# Recognizing a charged surface on MraZ

On the transcriptional regulator MraZ, a short stretch of helix lies beside strands and loops rich in basic side chains. The antibody Fv studied here covers this surface, its heavy chain meeting the helix and its light chain facing lysine and arginine residues with aspartates.

Target sequence: MFLGTYTPKLDDKGRLTLPAKFRDELTGGLVVTKGQDHSLAVYPKEEFAARARKAAAVSRTSPEARAFIRNLAASADEQRPDAQGRITLSVGHRSYAGLTRECVVIGSVDFLEIWDAQAWATYQEETEAAFAAAEDDVLDGFL

Starting Fv: VH: QITLKESGPTLVKPTQTLTLTCTFSGFSFETDDVNISWIRQPPGKALEWLASINTEDSKYYNPSLKSRLTVTKDTSKNQVVLTMTNMDPVDTATYYCARLTPEGLAYWGQGTLVTVSS VL: DIQMTQSPSSLSTSVGDRVTITCRASQDIDDNLAWYQQKPGKAPKLLIYDADDLYSGVASRFSGSGSGTDFTFTISSLQPEDVATYFCQQYRDYSLTFGQGTKLEIK

Numbering is sequential along each chain and follows no antibody convention. However plausible they look, all structures and binding effects here are computed, not measured. Each round makes replacements in the parent sequence, the best design up to that point.

## 1. Heavy-chain Y60V + light-chain R92H

Heavy-chain Y60 hydrogen-bonds to target D24, while light-chain R92 bonds to the backbone of target R80 and P81, despite the like charge of R80. The result is a large predicted loss. No reliable binding geometry emerges; the shorter side chains may fail to reach these partners.

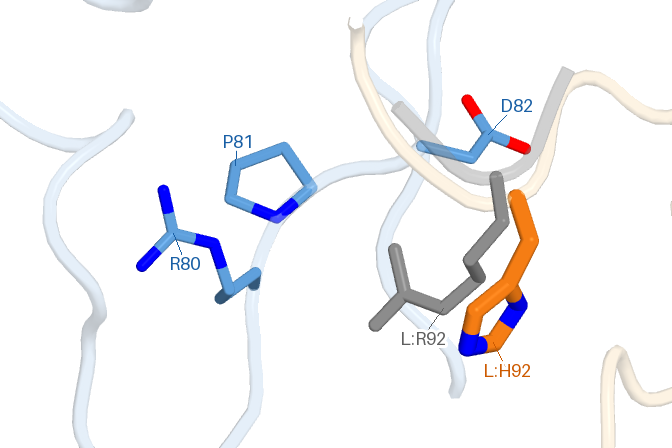
Light-chain R92H beside target R80, P81 and D82, with the old side chain gray, the new one orange and target residues blue. The close-ups each come from a single predicted structure, whose polar contacts are dashed; the text follows the consensus of the predictions, so the two can differ.

## 2. Light-chain D50P + L96R

Light-chain D50, in CDR-L2, forms salt bridges with target K13 and R15, and light-chain L96 grazes target A83. The modelled interaction gets much weaker, and the Fv's placement becomes uncertain. Proline removes a well-paired charge and constrains the backbone, though the added arginine could also be responsible.

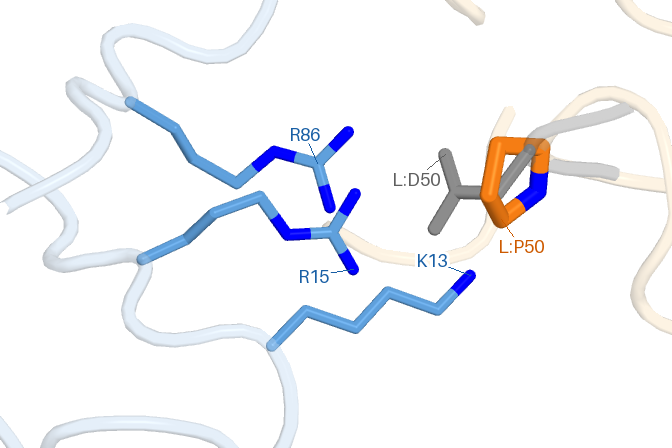
Light-chain D50P, overlaid on the parent pose, with target K13, R15 and R86.

## 3. Heavy-chain E56Y + P102K

Heavy-chain E56 rests against A20 in the target helix, and heavy-chain P102 lightly touches target Q84 and R86. This variant is expected to be a far weaker binder. Its contacts cannot be assigned, but both replacements make the Fv more positive, which probably suits this basic surface poorly.

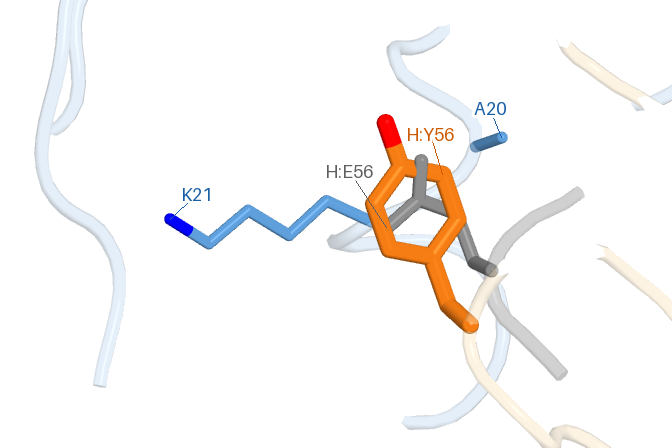
Heavy-chain E56Y near target A20 and K21.

## 4. Heavy-chain E56W + P102S

The same positions, facing target A20 and the Q84–R86 stretch, now receive tryptophan and serine. A predicted loss follows. The tryptophan lies against target A20 and K21, and the serine makes a backbone hydrogen bond to target R86. These contacts may not repay the loss of glutamate's charge or proline's rigidity.

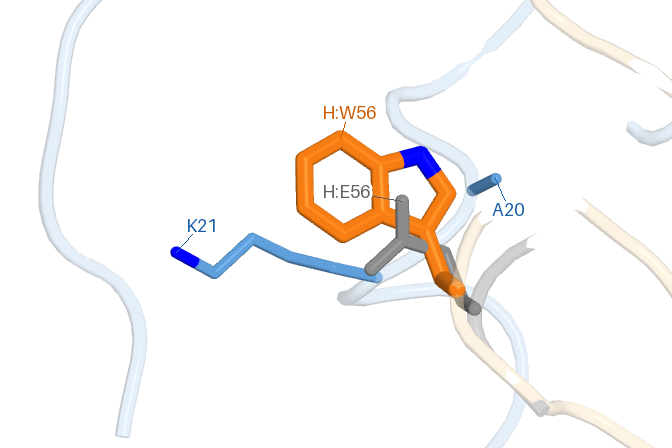
Heavy-chain E56W near target A20 and K21.

## 5. Heavy-chain S58Y + light-chain D93Q

Heavy-chain S58 hydrogen-bonds to target D24, and light-chain D93 pairs with target R80. The modelled interaction weakens, leaving no dependable picture of the complex. Neutral glutamine cannot keep the salt bridge, and tyrosine may fit poorly beside the helix.

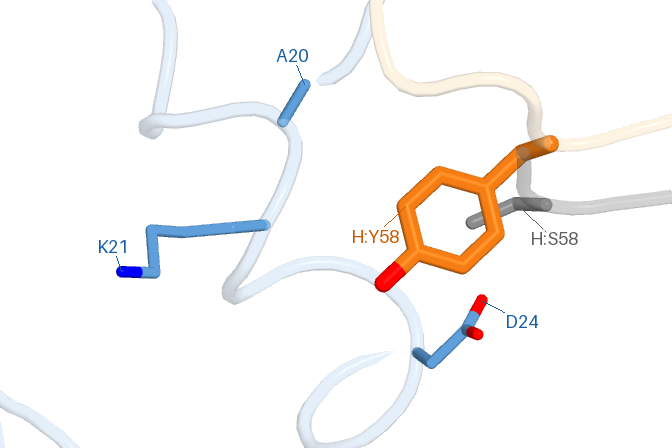
Heavy-chain S58Y with target A20, K21 and D24.

## 6. Heavy-chain N35E + light-chain N32L

Both asparagines make only glancing contact, heavy-chain N35 with target A83 and light-chain N32 with target D82. The pair brings a predicted gain and enters the parent sequence.

The leucine settles against target D82, and light-chain R92 gains a backbone-to-backbone hydrogen bond with target A83. Heavy-chain Y60 releases target D24, and light-chain Y94 leaves target T27. The glutamate has no steady partner, so the benefit may come from closer loop packing or from overall charge.

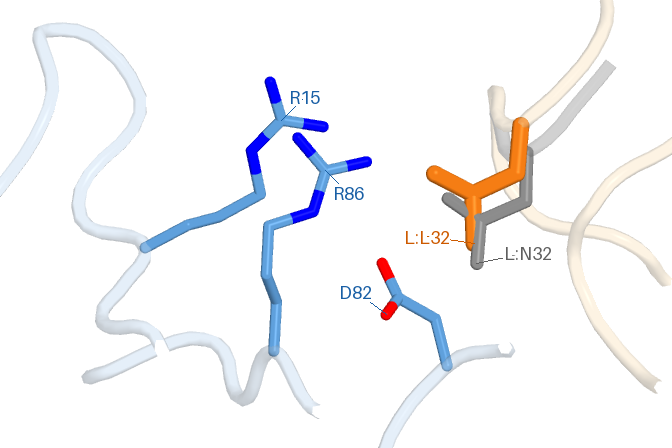
Light-chain N32L among target R15, D82 and R86.

## 7. Heavy-chain T101S + P102D

In CDR-H3, T101 and P102 make backbone hydrogen bonds to target Q84 and R86, respectively. Replacing them produces a large predicted loss. Serine keeps the Q84 bond, but aspartate loses the R86 bond and sits near target D11. Repulsion is a plausible contributor, since even a basic surface has acidic spots.

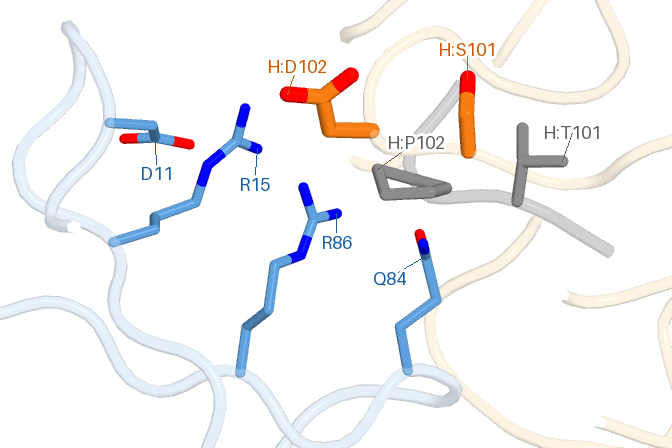
Heavy-chain T101S + P102D with target D11, R15, Q84 and R86.

## 8. Heavy-chain Y60R + L100Q

Heavy-chain Y60 now lacks a steady partner, while heavy-chain L100 leans on target Q84. The variant is expected to be a stronger binder and becomes the parent sequence.

Arginine reaches target A83 and hydrogen-bonds to its backbone, glutamine stays against target Q84, and heavy-chain E56 gains a salt bridge with target R23. These polar contacts seem to outweigh the loss of the heavy-chain T101 bond and of packing by light-chain L32 and Y94.

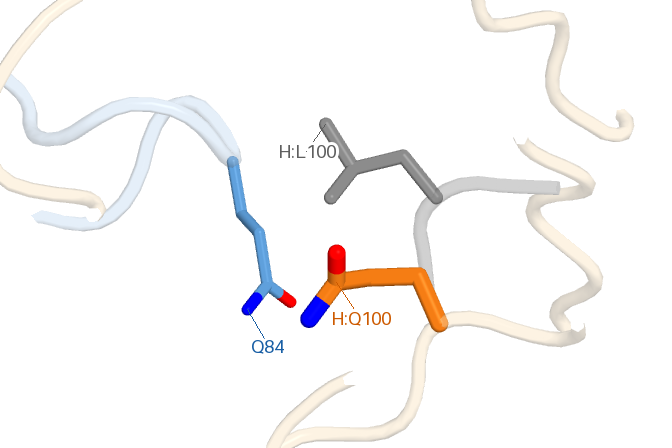
Heavy-chain L100Q beside target Q84.

## 9. Heavy-chain E56Y + P102E

Heavy-chain E56 now bonds to the backbone of target A20 as well as pairing with R23; heavy-chain P102 has its backbone bond to target R86. The modelled interaction becomes far weaker.

Tyrosine covers target A20 and K21, the new glutamate hydrogen-bonds to target T17, and heavy-chain E35 takes over target R23. However, heavy-chain R60 now sits near that arginine, and light-chain D50 loses target K13, suggesting a poorer charge arrangement overall.

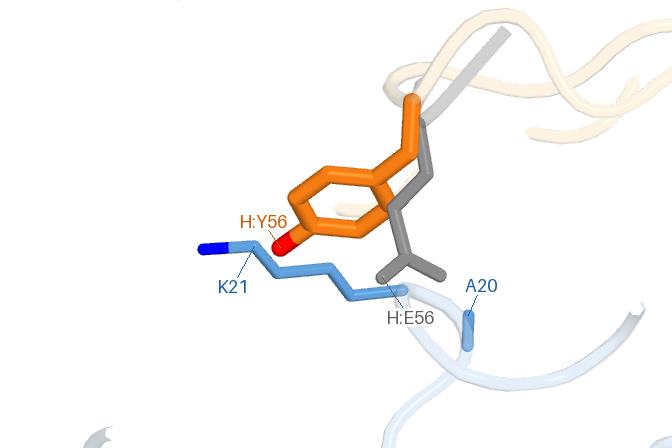
Heavy-chain E56Y near target A20 and K21, with the parent overlaid on the new pose.

## 10. Light-chain D50Q + D93V

Light-chain D50 pairs with target K13 and R15, and light-chain D93 with target R80. The predicted loss is large, and the Fv finds no convincing position. Neither new side chain is charged, which suggests that these salt bridges help anchor the light chain.

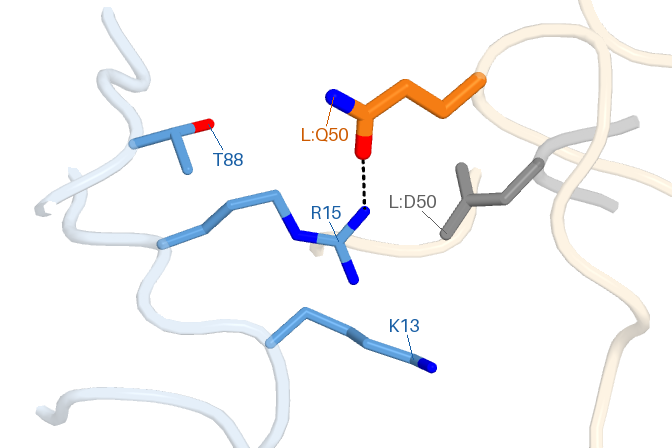
Light-chain D50Q with target K13, R15 and T88.

## 11. Heavy-chain P102K + light-chain L32N

Heavy-chain P102 bonds through its backbone to target R86. Light-chain L32, here returned to asparagine, only brushes target R15, D82 and R86. A much weaker binder is expected.

Asparagine makes the same faint contacts, but lysine loses the R86 bond, and heavy-chain E56 parts from target R23. A looser or more positive CDR-H3 may be responsible, although the reversion could contribute.

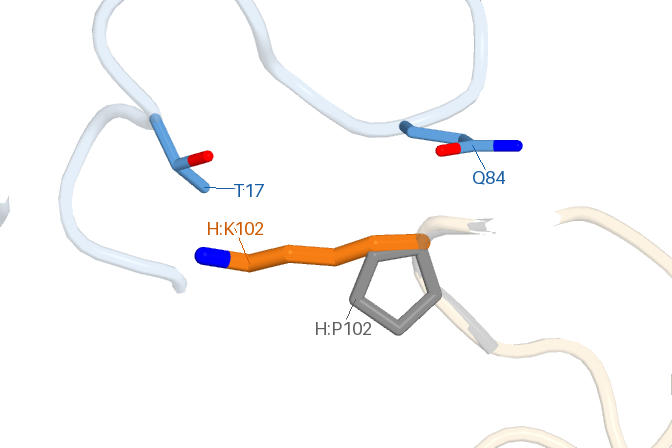
Heavy-chain P102K near target T17 and Q84, with the parent overlaid on the new pose.

## 12. Heavy-chain Q100R + light-chain D93I

Heavy-chain Q100 lies against target Q84, and light-chain D93 forms a salt bridge with target R80. The modelled interaction weakens sharply, with no trustworthy arrangement of the partners. Removing an acid while adding a base probably erodes their charge complementarity.

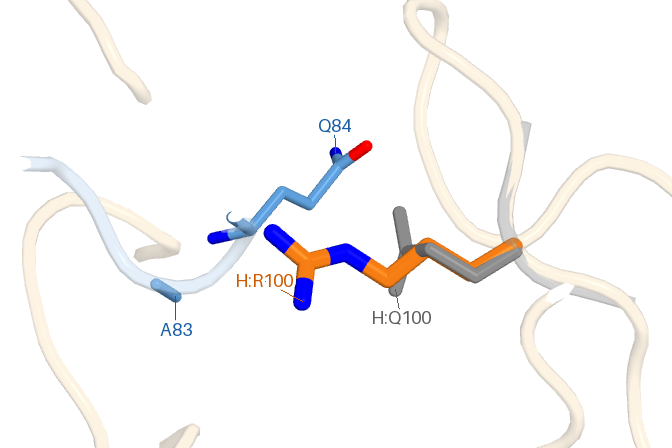
Heavy-chain Q100R, overlaid on the parent pose, with target A83 and Q84.

## 13. Light-chain D50L + R92S

Light-chain D50 engages target K13 and R15, while light-chain R92 lies along the target's R80–A83 loop and bonds to its backbone. This round gives a large predicted loss. The new contacts are uncertain, but leucine cannot form salt bridges and serine is probably too short to span the loop.

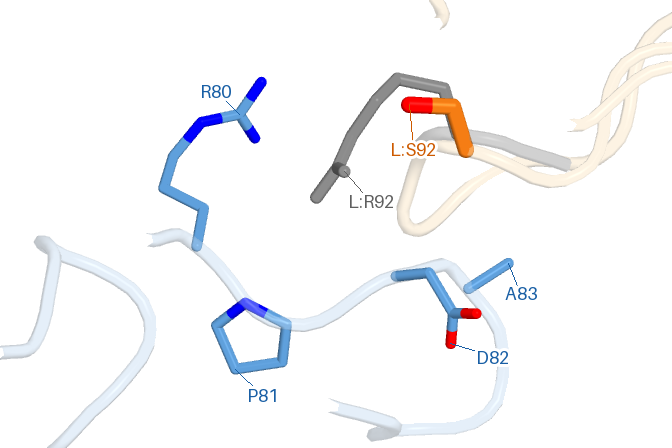
Light-chain R92S, overlaid on the parent pose, with target R80, P81, D82 and A83.

## 14. Heavy-chain E56I + Q100Y

Heavy-chain E56 holds target A20 and R23, and heavy-chain Q100 contacts target Q84. The variant is expected to bind more weakly. Isoleucine sits against target A20 and K21, tyrosine keeps the Q84 contact, and heavy-chain T101 regains its backbone bond there. Nonpolar packing seems an incomplete substitute for glutamate's polar contacts.

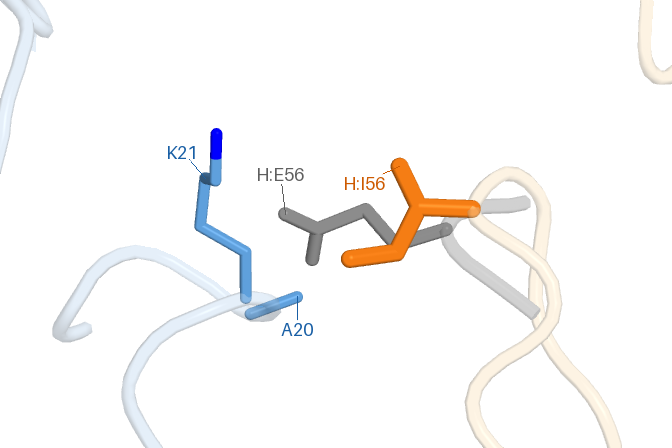
Heavy-chain E56I near target A20 and K21, with the parent overlaid on the new pose.

## 15. Heavy-chain E56R + light-chain L96Q

Heavy-chain E56 pairs with target R23, whereas light-chain L96 scarcely reaches target A83. The modelled interaction gets much weaker, and the binding geometry is unresolved. Reversing the charge opposite R23 is a likely cause, though the glutamine's effect cannot be separated.

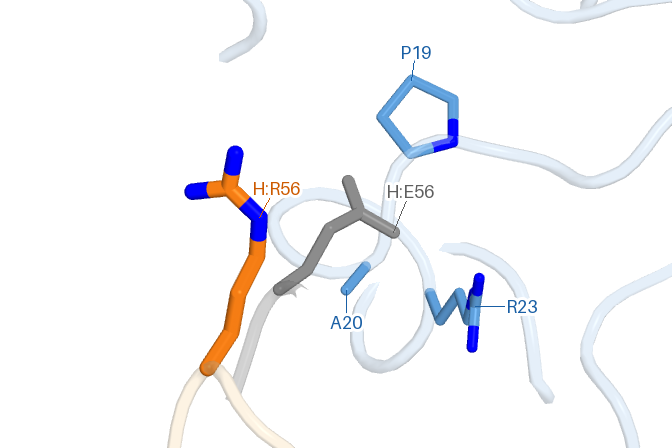
Heavy-chain E56R with target P19, A20 and R23.

## 16. Heavy-chain N54E + S58H

In CDR-H2, N54 just reaches target R23, and S58 now only skims target A20 and R23. The outcome is a predicted gain, and both replacements join the parent sequence.

Glutamate forms a salt bridge with R23, while histidine rests on A20 and hydrogen-bonds to target D24. The longer side chains appear to close gaps along the helix, and either or both may supply the benefit.

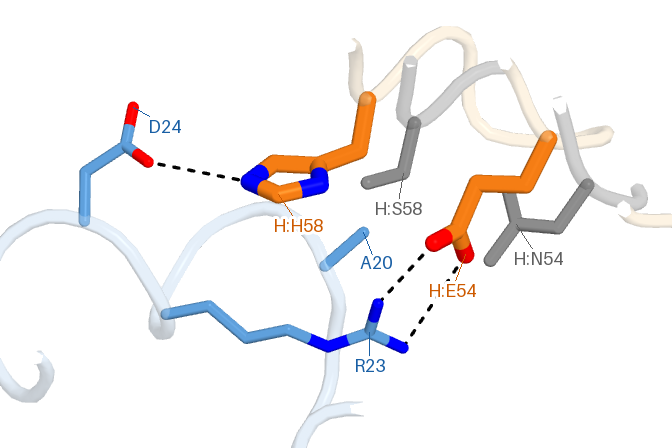
Heavy-chain N54E + S58H with target A20, R23 and D24.

## 17. Heavy-chain E56Y + P102I

Heavy-chain E56 contacts target A20 and bonds to its backbone, and heavy-chain P102 retains its bond to target R86. A far weaker binder is predicted. Isoleucine preserves that backbone bond, but tyrosine finds no stable contact and heavy-chain E54 loses target R23, suggesting a disturbed fit against the helix.

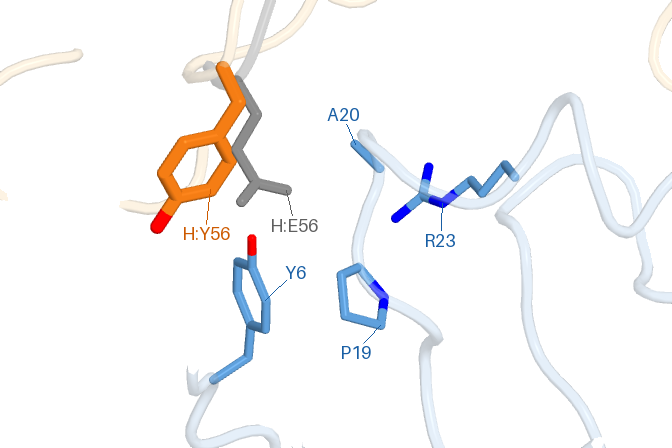
Heavy-chain E56Y with target Y6, P19, A20 and R23.

## The resulting design

The best design comes from round 16. It carries heavy-chain N35E + N54E + S58H + Y60R + L100Q and light-chain N32L. It is expected to be a much stronger binder than the starting Fv, with moderate confidence in the modelled interface.

Final Fv: VH: QITLKESGPTLVKPTQTLTLTCTFSGFSFETDDVEISWIRQPPGKALEWLASIETEDHKRYNPSLKSRLTVTKDTSKNQVVLTMTNMDPVDTATYYCARQTPEGLAYWGQGTLVTVSS VL: DIQMTQSPSSLSTSVGDRVTITCRASQDIDDLLAWYQQKPGKAPKLLIYDADDLYSGVASRFSGSGSGTDFTFTISSLQPEDVATYFCQQYRDYSLTFGQGTKLEIK

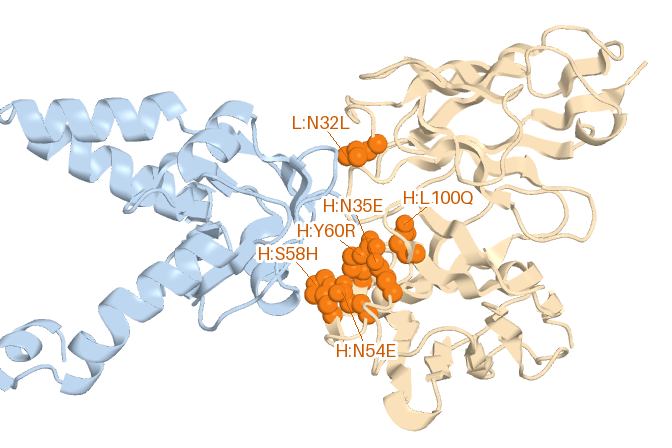
The final complex, with MraZ pale blue, the Fv pale orange and side chains that differ from the start as orange spheres.

## What MraZ asks of a binder

The predictions favor acids placed opposite the target's bases: light-chain D50 against K13 and R15, light-chain D53 against K13, light-chain D93 against R80, and heavy-chain E54 against R23. Along the helix, they favor glutamate at heavy-chain 56 to meet target A20, and a hydrogen-bonding side chain such as histidine at heavy-chain 58 to reach target D24.

The target's R80–R86 stretch calls for packing and backbone hydrogen bonds, supplied by light-chain Y91, the long light-chain R92, heavy-chain Q100 and the rigid heavy-chain P102.

The predictions disfavor neutralizing light-chain D50 or D93, shortening light-chain R92, putting hydrophobic or basic residues at heavy-chain 56, and replacing heavy-chain P102, even with an acid. Because every replacement comes with a partner, these preferences are inferred from recurring patterns. Together they point to matching each charge locally while preserving the shape of the binding loops.